The target is a Pseudomonas phage tail tube protein: MIHADIGSFDLENSRINDVLRGDGEITISFKSIRFKSNKHQVNEELNAIVRLSNVTSESATQHLGGGVEKSAELSGCPIDTVELASFENGTLNLQGYKKNTPWFCWEISALSITIEWGGNRATAT

The starting binder is a nanobody, numbered sequentially along its chain: QLQLVESGGGLVQAGGSMRLSCAASRNIADFMVGWHRQAPGKQRELVAKILRDNTYYADSVKGRFTISRDNTKNTVYLQMNSLKVEDTAVYYCAAFDPKQSEWYWGQGTQVTVSS

Predicted structure:
């Protein structure tokens, strides 16, 4: 049984499959994440669900060119290709894009952030 | 504007090594920089990319190719080892500026791997 929190995972170069919002919660489904540590040698196809509970803030910013930044609507999924990710002090920061969209910076703060992962090939250590 | 100039391509025998360089006309430390390749009759494909310390490799080149950068020289490298005939392609350097949401491409350099 592998026990880890979100900080044990590398979310960069991943894809977001789905985002659900409701009742102060955001749930993000990821594809192609991996552990930061080589101990668990989990490669492509590791799917994970990140749950952010009691969300205290959510913001999204687009970089439109020429130094122009614009706040974006918070409905749906702003990014499906994750190029940069960080998690610190209850805040998840994701940067990347979707096809035909500008670079997007998505930041979510919550009182509780959990990750569920694994499948038949992720849990055998 | 940003200019990218590839160098280092040529003819190499299978099993050999080659290093490509992509020199930028200005600072690209915050850019996503990658190598793409296009073989005759095929679509251009991403080979490797680097953004800050984050690297990505296509499955077909993992363990054989290494992308790296030297920000003091505004240059990104692709070290290609254990080359296969299937690696024959024109290799393009591409850079994406996240703050401008703009792509820049080099002219390409030919890599030919003979058996």
């Amino acid at each position: 049984m592998i026990h880890a929190d979100i900080g044990s995972f590398d979310l960069e170069n991943s894809r977001i499959n789905d985002v659900l919002r409701g009742d102060g919660e955001i749930t993000i489904s990821f594809k192609s994440i991996r552990f930061k540590s080589n101990k668990h040698q989990v490669n492509e196809e590791l799917n994970a669900i990140v749950r952010l509970s009691n969300v205290t803030s959510e913001s999204a910013t687009q970089h439109l060119g020429g130094g122009v930044e614009k706040s974006a609507e918070l409905s749906g999924c702003p990014i499906d290709t994750v190029e940069l990710a960080s998690f610190e002090n209850g805040t998840l920061n994701l940067q990347g894009y979707k096809k035909n969209t500008p670079w997007f910076c998505w930041e979510i703060s919550a009182l509780s952030i959990t990750i569920e992962w694994g499948g038949n090939r992720a849990t055998a250590t | 504007q940003l200019q990218l100039v590839e160098s280092g391509g040529g003819l190499v025998q299978a099993g050999g090594s080659m290093r490509l360089s992509c020199a930028a006309s200005r600072n690209i430390a915050d850019f996503m920089v990658g190598w793409h390749r296009q073989a005759p009759g095929k679509q251009r494909e991403l080979v490797a990319k680097i953004l800050r310390d984050n690297t990505y490799y296509a499955d077909s080149v993992k363990g054989r190719f290494t992308i790296s950068r030297d920000n003091t020289k505004n240059t990104v490298y692709l070290q290609m080892n254990s080359l296969k005939v299937e690696d024959t392609a024109v290799y393009y350097c591409a850079a994406f500026d996240p703050k401008q949401s703009e792509w820049y491409w080099g002219q390409g350099t030919q890599v030919t791997v003979s058996s």

The site combines strands and loops. The binder's CDR2 meets target E12, N13, E83 and L84, and M32 of CDR1 also rests on E83. CDR3 packs against target P102 and W103 and hydrogen bonds to the target backbone. All structures and outcomes here are computed predictions, plausible but untested by experiment.

Each variant is compared with the parent sequence, meaning the best design so far, which is initially the starting binder.

## Variant 1: S101F

For binding to the target, S101F is predicted to be strongly detrimental. In CDR3, S101 hydrogen bonds to the backbone of target H63 and W103 and sits against P102. Phenylalanine has no hydroxyl and needs far more room, which may explain why the variant has no reliable bound pose.

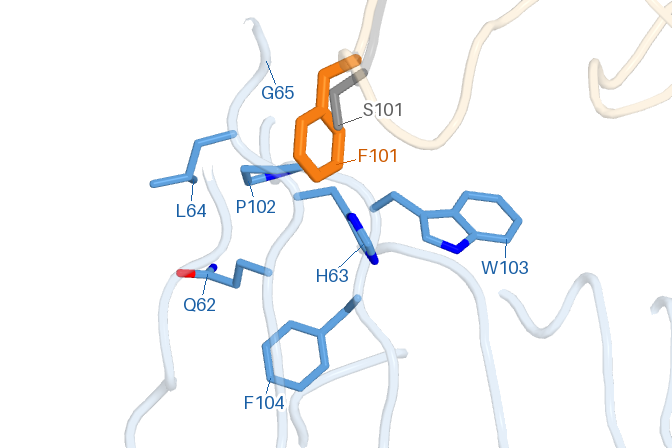
S101F is overlaid on the parent pose near target H63, P102 and W103, with the old side chain gray, the new one orange and target residues blue. Here and below, any dashes link polar atoms that lie close in one sampled model; the description keeps to bonds found in a majority of the models.

## Variant 2: L51Y and F96V

Bearing L51Y and F96V, the binder is expected to bind much less strongly. L51 in CDR2 lies against target L84 and W103, and F96 in CDR3 meets the same tryptophan. The variant cannot be placed with confidence. Enlarging one side chain while shrinking the other probably spoils this hydrophobic fit, though either could be responsible.

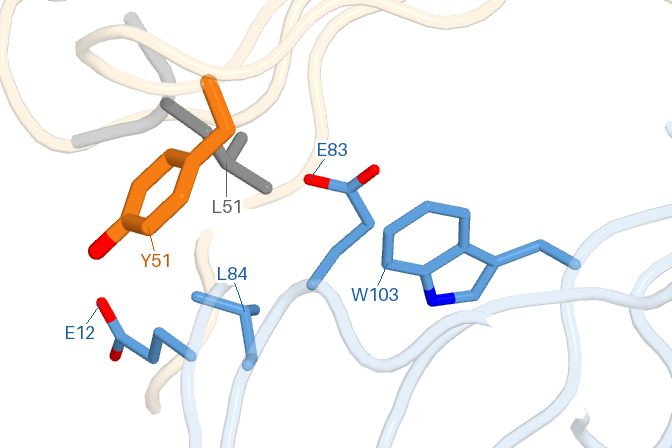
L51Y is shown with target E12, E83, L84 and W103.

## Variant 3: K99N

Computed scoring of K99N against the target places it below the parent sequence. K99 in CDR3 only grazes target H63, yet with asparagine the binding pose becomes uncertain. So faint a contact does not explain the loss.

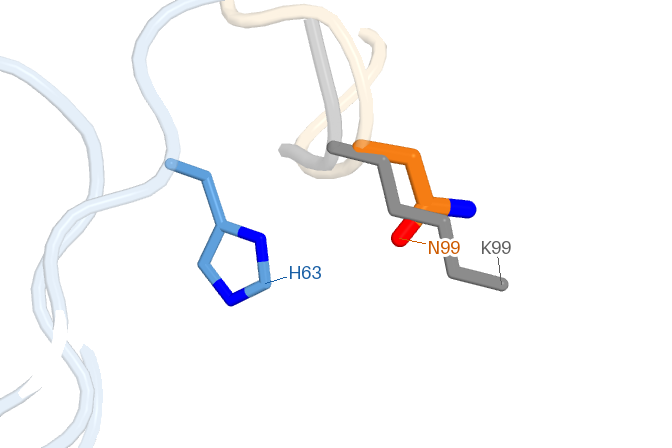
K99N is overlaid on the parent pose beside target H63.

## Variant 4: M32R and L51Y

The M32R and L51Y variant is predicted to bind the target far worse. In the parent, M32 rests on target E83, and L51 on L84 and W103. Arginine could in principle pair with the glutamate, while tyrosine might crowd the hydrophobic patch, but no dependable pose emerges and this variant cannot separate the two.

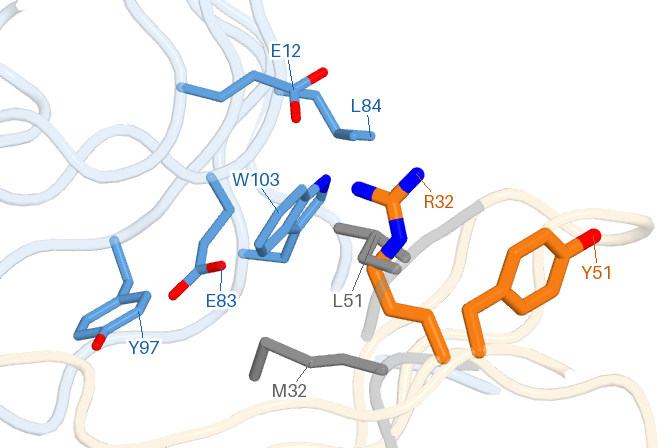
M32R and L51Y are shown with target E83, L84, Y97 and W103.

## Variant 5: N54Y and Y56T

Relative to the parent sequence, N54Y with Y56T is likely, as modelled, to be very detrimental to binding. In CDR2, N54 touches target E12 and hydrogen bonds to N13 and the E83 backbone, while Y56 leans on N13. The new contacts are uncertain. Losing both a compact amide and its neighbouring ring plausibly dismantles this network.

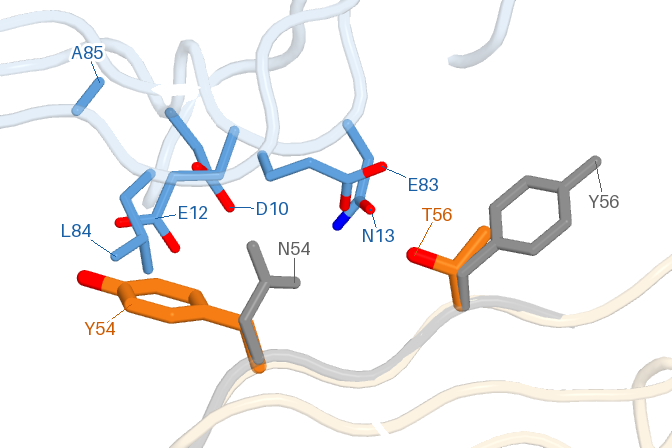
N54Y and Y56T are overlaid on the parent pose near target E12, N13 and E83.

## Variant 6: N54Q and T55S

For predicted binding, N54Q with T55S is strongly detrimental. Both CDR2 substitutions are conservative, yet no convincing complex results. T55 only brushes target N13, so suspicion falls on glutamine, whose extra methylene could carry the amide past its partners at N13 and E83. Without a single substitution, that remains an inference.

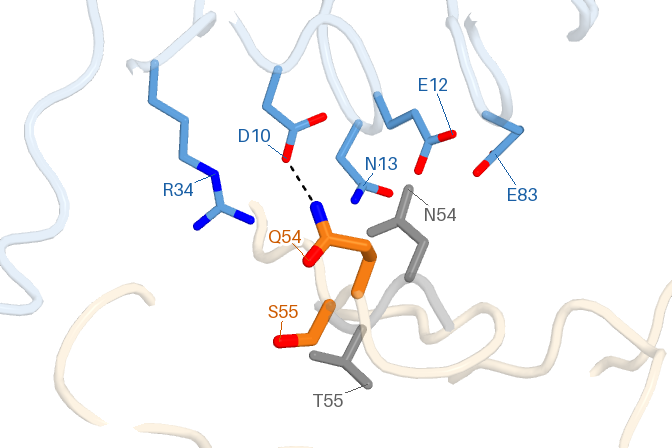
N54Q and T55S are shown with target E12, N13 and E83.

## Variant 7: K49S and L51N

Bearing K49S and L51N, the binder is predicted to bind less strongly. K49 in CDR2 forms a salt bridge with target E83, which serine cannot reproduce. Asparagine is close to leucine in size but is a polar partner for target L84 and W103. Either mismatch could account for the loss, and the variant's pose is unresolved.

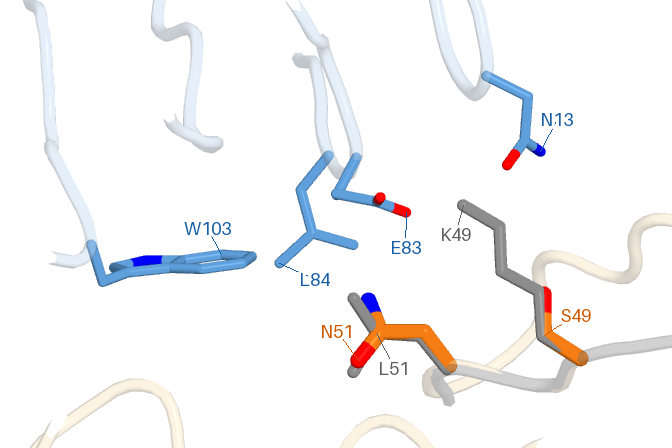
K49S and L51N are overlaid on the parent pose near target E83, L84 and W103.

## Variant 8: P98E

Computed scoring places P98E below the parent sequence. The proline ring in CDR3 lies against target W103, whereas the glutamate variant has no well-defined placement. The substitution may both loosen the loop and put a charge where a nonpolar surface fits better.

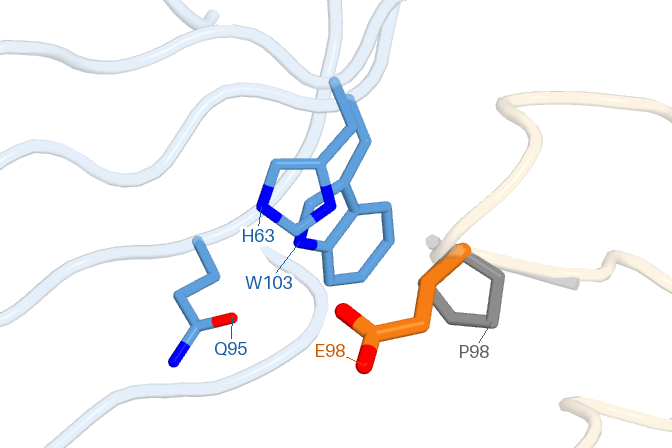
P98E is shown with target H63, Q95 and W103.

## Variant 9: K49T and Y56K

The K49T and Y56K variant is expected to bind much worse. It gives up the lysine that pairs with target E83 and the ring that covers target N13. No trustworthy pose remains, so a lysine at binder position 56 apparently cannot make up for those losses.

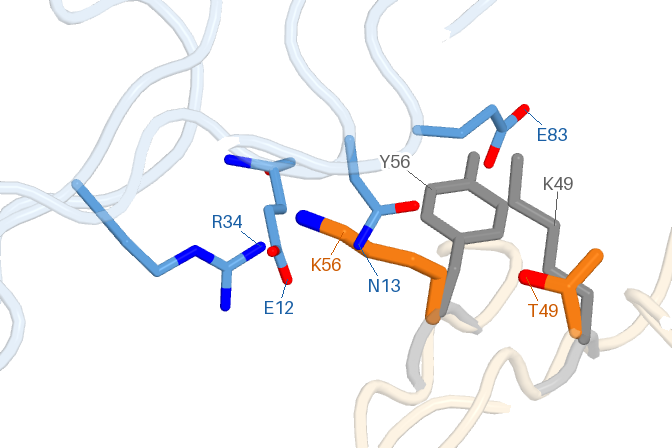
K49T and Y56K are overlaid on the parent pose near target N13, R34 and E83.

## Variant 10: L51T and F96L

Relative to the parent sequence, L51T with F96L is predicted to be very detrimental to binding. Both original side chains contact target W103, and L51 also reaches L84. The smaller replacements probably cover this patch poorly, although the complex is too uncertain to show how.

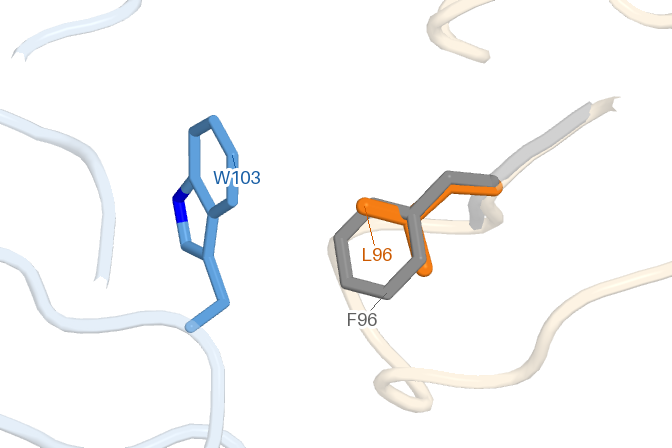
F96L is overlaid on the parent pose beside target W103.

## Variant 11: K49D and S101R

For binding to the target, K49D with S101R is computed to be strongly detrimental. Aspartate would face target E83 with a like charge in place of a salt bridge. Arginine would have to fit where a small serine bonds to the backbone of target H63 and W103. Either could explain the absence of a credible pose.

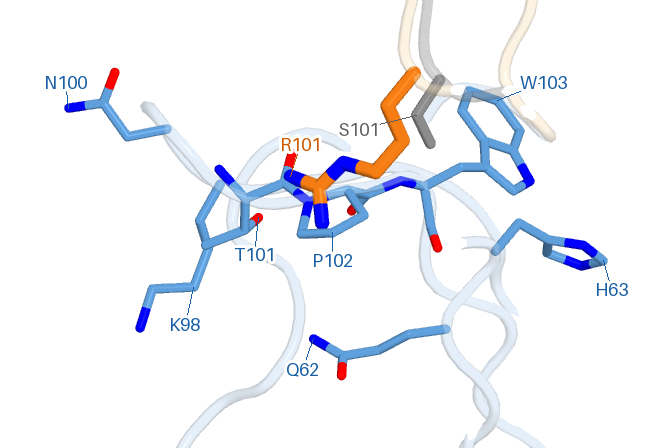
S101R is overlaid on the parent pose near target H63, T101, P102 and W103.

## Variant 12: L51Y

Bearing L51Y alone, the binder is predicted to bind much less strongly. Leucine's contacts with target L84 and W103 give way to an uncertain pose, perhaps because the rigid phenol ring is too large. This substitution is enough to produce a loss like those in variants 2 and 4, which therefore say little about F96V or M32R.

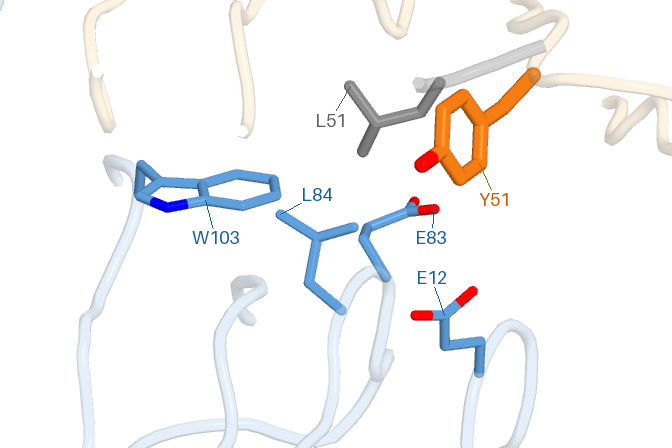
L51Y is shown among target E12, E83, L84 and W103.

## Variant 13: L51K

Computed scoring places L51K far below the parent sequence. Lysine brings a charge to the contact with target L84 and W103, and despite the nearby acids E12 and E83, no reliable pose is found. Together with L51Y, this suggests that both the shape and the nonpolar character of leucine matter. The starting binder remains the parent.

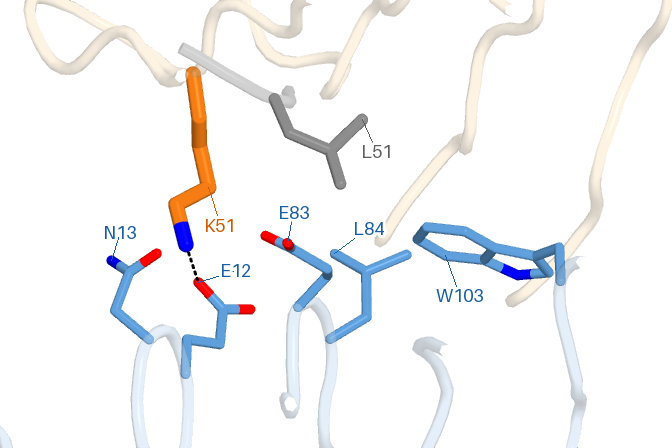
L51K is shown with target E12, E83, L84 and W103.

## Variant 14: R52K and T55I

The R52K and T55I variant is predicted to bind the target better. In CDR2, R52 has no consistent target contact, whereas K52 settles against target L84. I55, like the threonine before it, only skims target N13. The added packing is a plausible cause, but neither substitution is tested alone. Both enter the parent sequence.

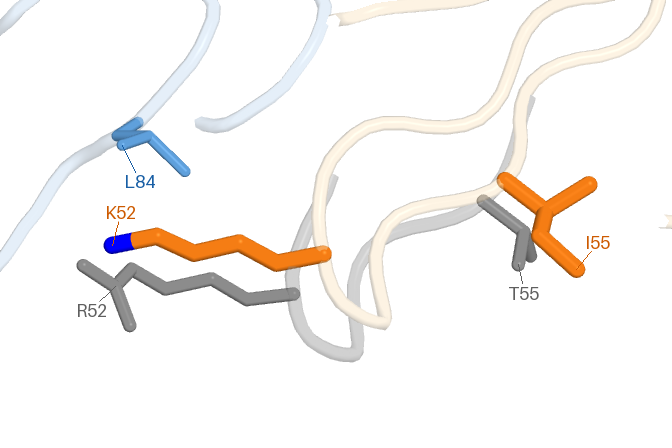
R52K and T55I are shown with target L84.

## Variant 15: K52S

Relative to the new parent sequence, K52S is likely, as modelled, to be beneficial for binding. Serine hardly reaches target L84, so local packing does not explain the gain. New contacts appear in the binder's framework: D59 meets target V42, and K62 hydrogen bonds to the backbone of target Q41, though it also nears the like charge of R34. The smaller side chain may let the binder settle differently. S52 is carried forward.

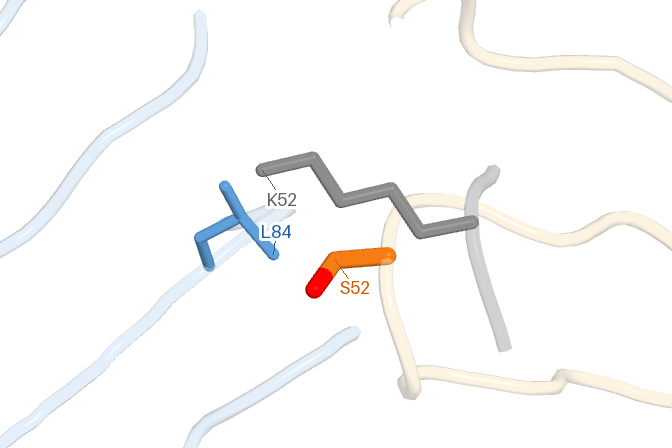
K52S is shown beside target L84.

## Variant 16: I55L

For predicted binding, I55L is detrimental. Both isomers make only glancing contact with target N13, and the losses lie in CDR3. F96 leaves target Y97, the S101 backbone loses its hydrogen bond to target T101, and the binder's own W103 loses one to the backbone of target N100. Side-chain branching in CDR2 may influence how the whole binder sits. I55 stays.

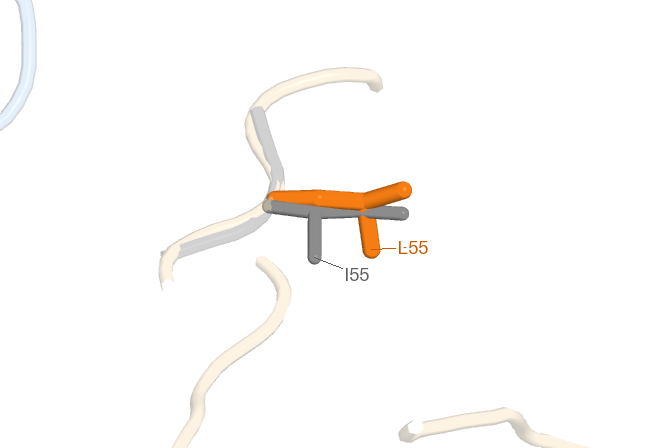
I55L is shown with no target residue close enough to be drawn.

## Variant 17: F96Y and S101N

Bearing F96Y and S101N, the binder is expected to bind much less strongly. In the parent, F96 contacts target Y97 and W103, while S101 hydrogen bonds with target H63, T101 and W103. Each replacement adds only a little polar bulk, yet the pose becomes unreliable, suggesting that at least one position has little room to spare.

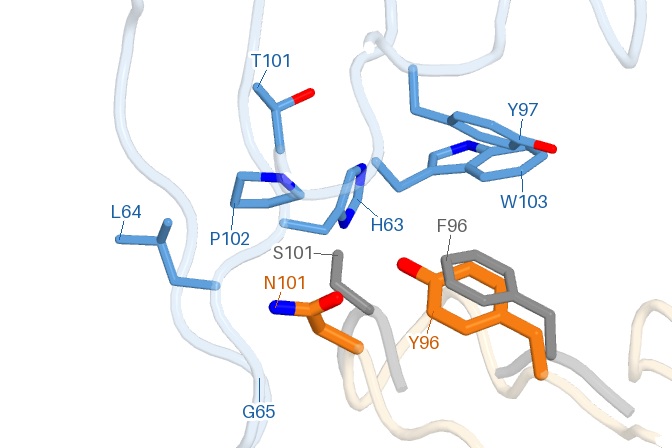
F96Y and S101N are shown with target H63, Y97, P102 and W103.

## Variant 18: M32R and S52K

Computed scoring places M32R with S52K above the parent sequence. M32 lies against target E83 and Y97. R32 gives up Y97 but keeps the E83 contact and adds a salt bridge to it, while K52 regains its packing against target L84. This design differs from variant 14 only by M32R and ranks higher, so arginine helps in that background, probably through charge pairing. Both substitutions are carried forward.

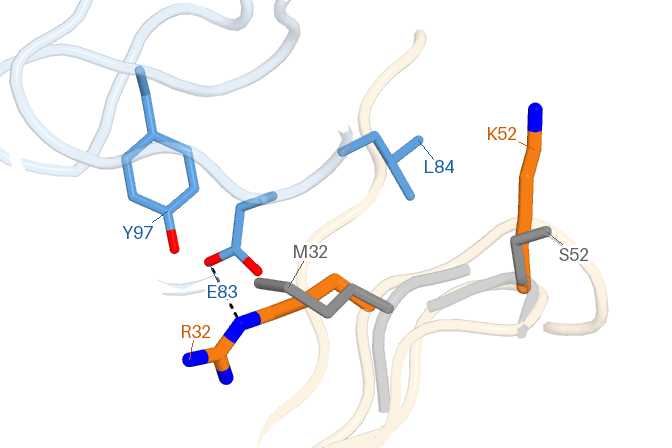
M32R and S52K are shown with target E83, L84 and Y97.

## Variant 19: Y56T and Q100H

The Y56T and Q100H variant is predicted to bind far worse. Threonine scarcely reaches target N13, where tyrosine packs. In CDR3, histidine still touches target G66 but lacks glutamine's hydrogen bond to its backbone. Two parts of the interface lose an interaction, and their shares of the damage cannot be separated.

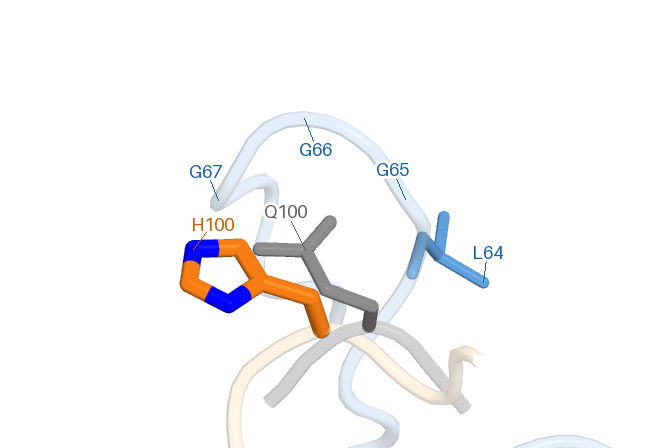
Q100H is shown with target G65, G66 and G67.

## The resulting design

Variant 18 is the best design overall: QLQLVESGGGLVQAGGSMRLSCAASRNIADFRVGWHRQAPGKQRELVAKILKDNIYYADSVKGRFTISRDNTKNTVYLQMNSLKVEDTAVYYCAAFDPKQSEWYWGQGTQVTVSS

It differs from the starting binder by M32R, R52K and T55I, and is predicted to bind far better, with a confidently modelled interface.

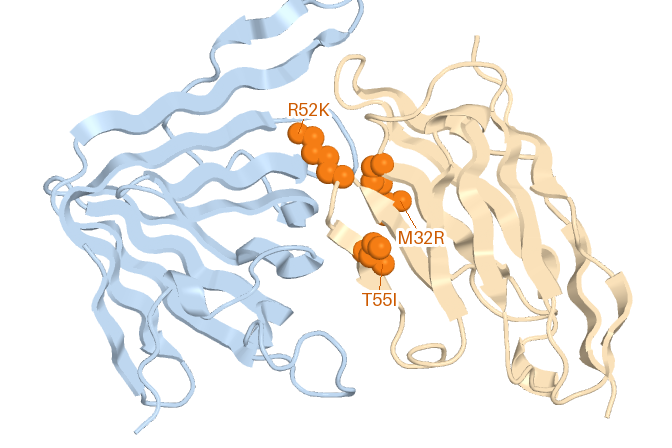
The whole final complex is shown with the target pale blue, the binder pale orange and the side chains that differ from the start as orange spheres.

## What this target wants from a binder

The predictions favor positive charge around target E83, supplied by binder R32 and K49. Beside it, they favor closely fitted nonpolar side chains: L51 against target L84, F96 against Y97 and W103, and P98 against W103. Tyrosine or lysine at binder position 51 and glutamate at 98 are each disfavored on their own.

Around this core, the predictions favor precise hydrogen bonding. Binder N54 offers a short amide to target N13 and the E83 backbone, with the ring of binder Y56 alongside. Binder Q100 reaches the backbone of target G66, and the small hydroxyl of S101 suits the backbone at target H63 and W103. The evidence for binder positions 49, 54, 56, 96 and 100 comes only from paired substitutions and is less certain.

The edge of the interface allows some change. Lysine and serine both serve at binder position 52, although isoleucine is preferred to leucine at 55 and lysine to asparagine at 99. Above all, the predictions favor avoiding bulk at binder position 101, charge on the hydrophobic patch, and any loss of the positive charge facing target E83.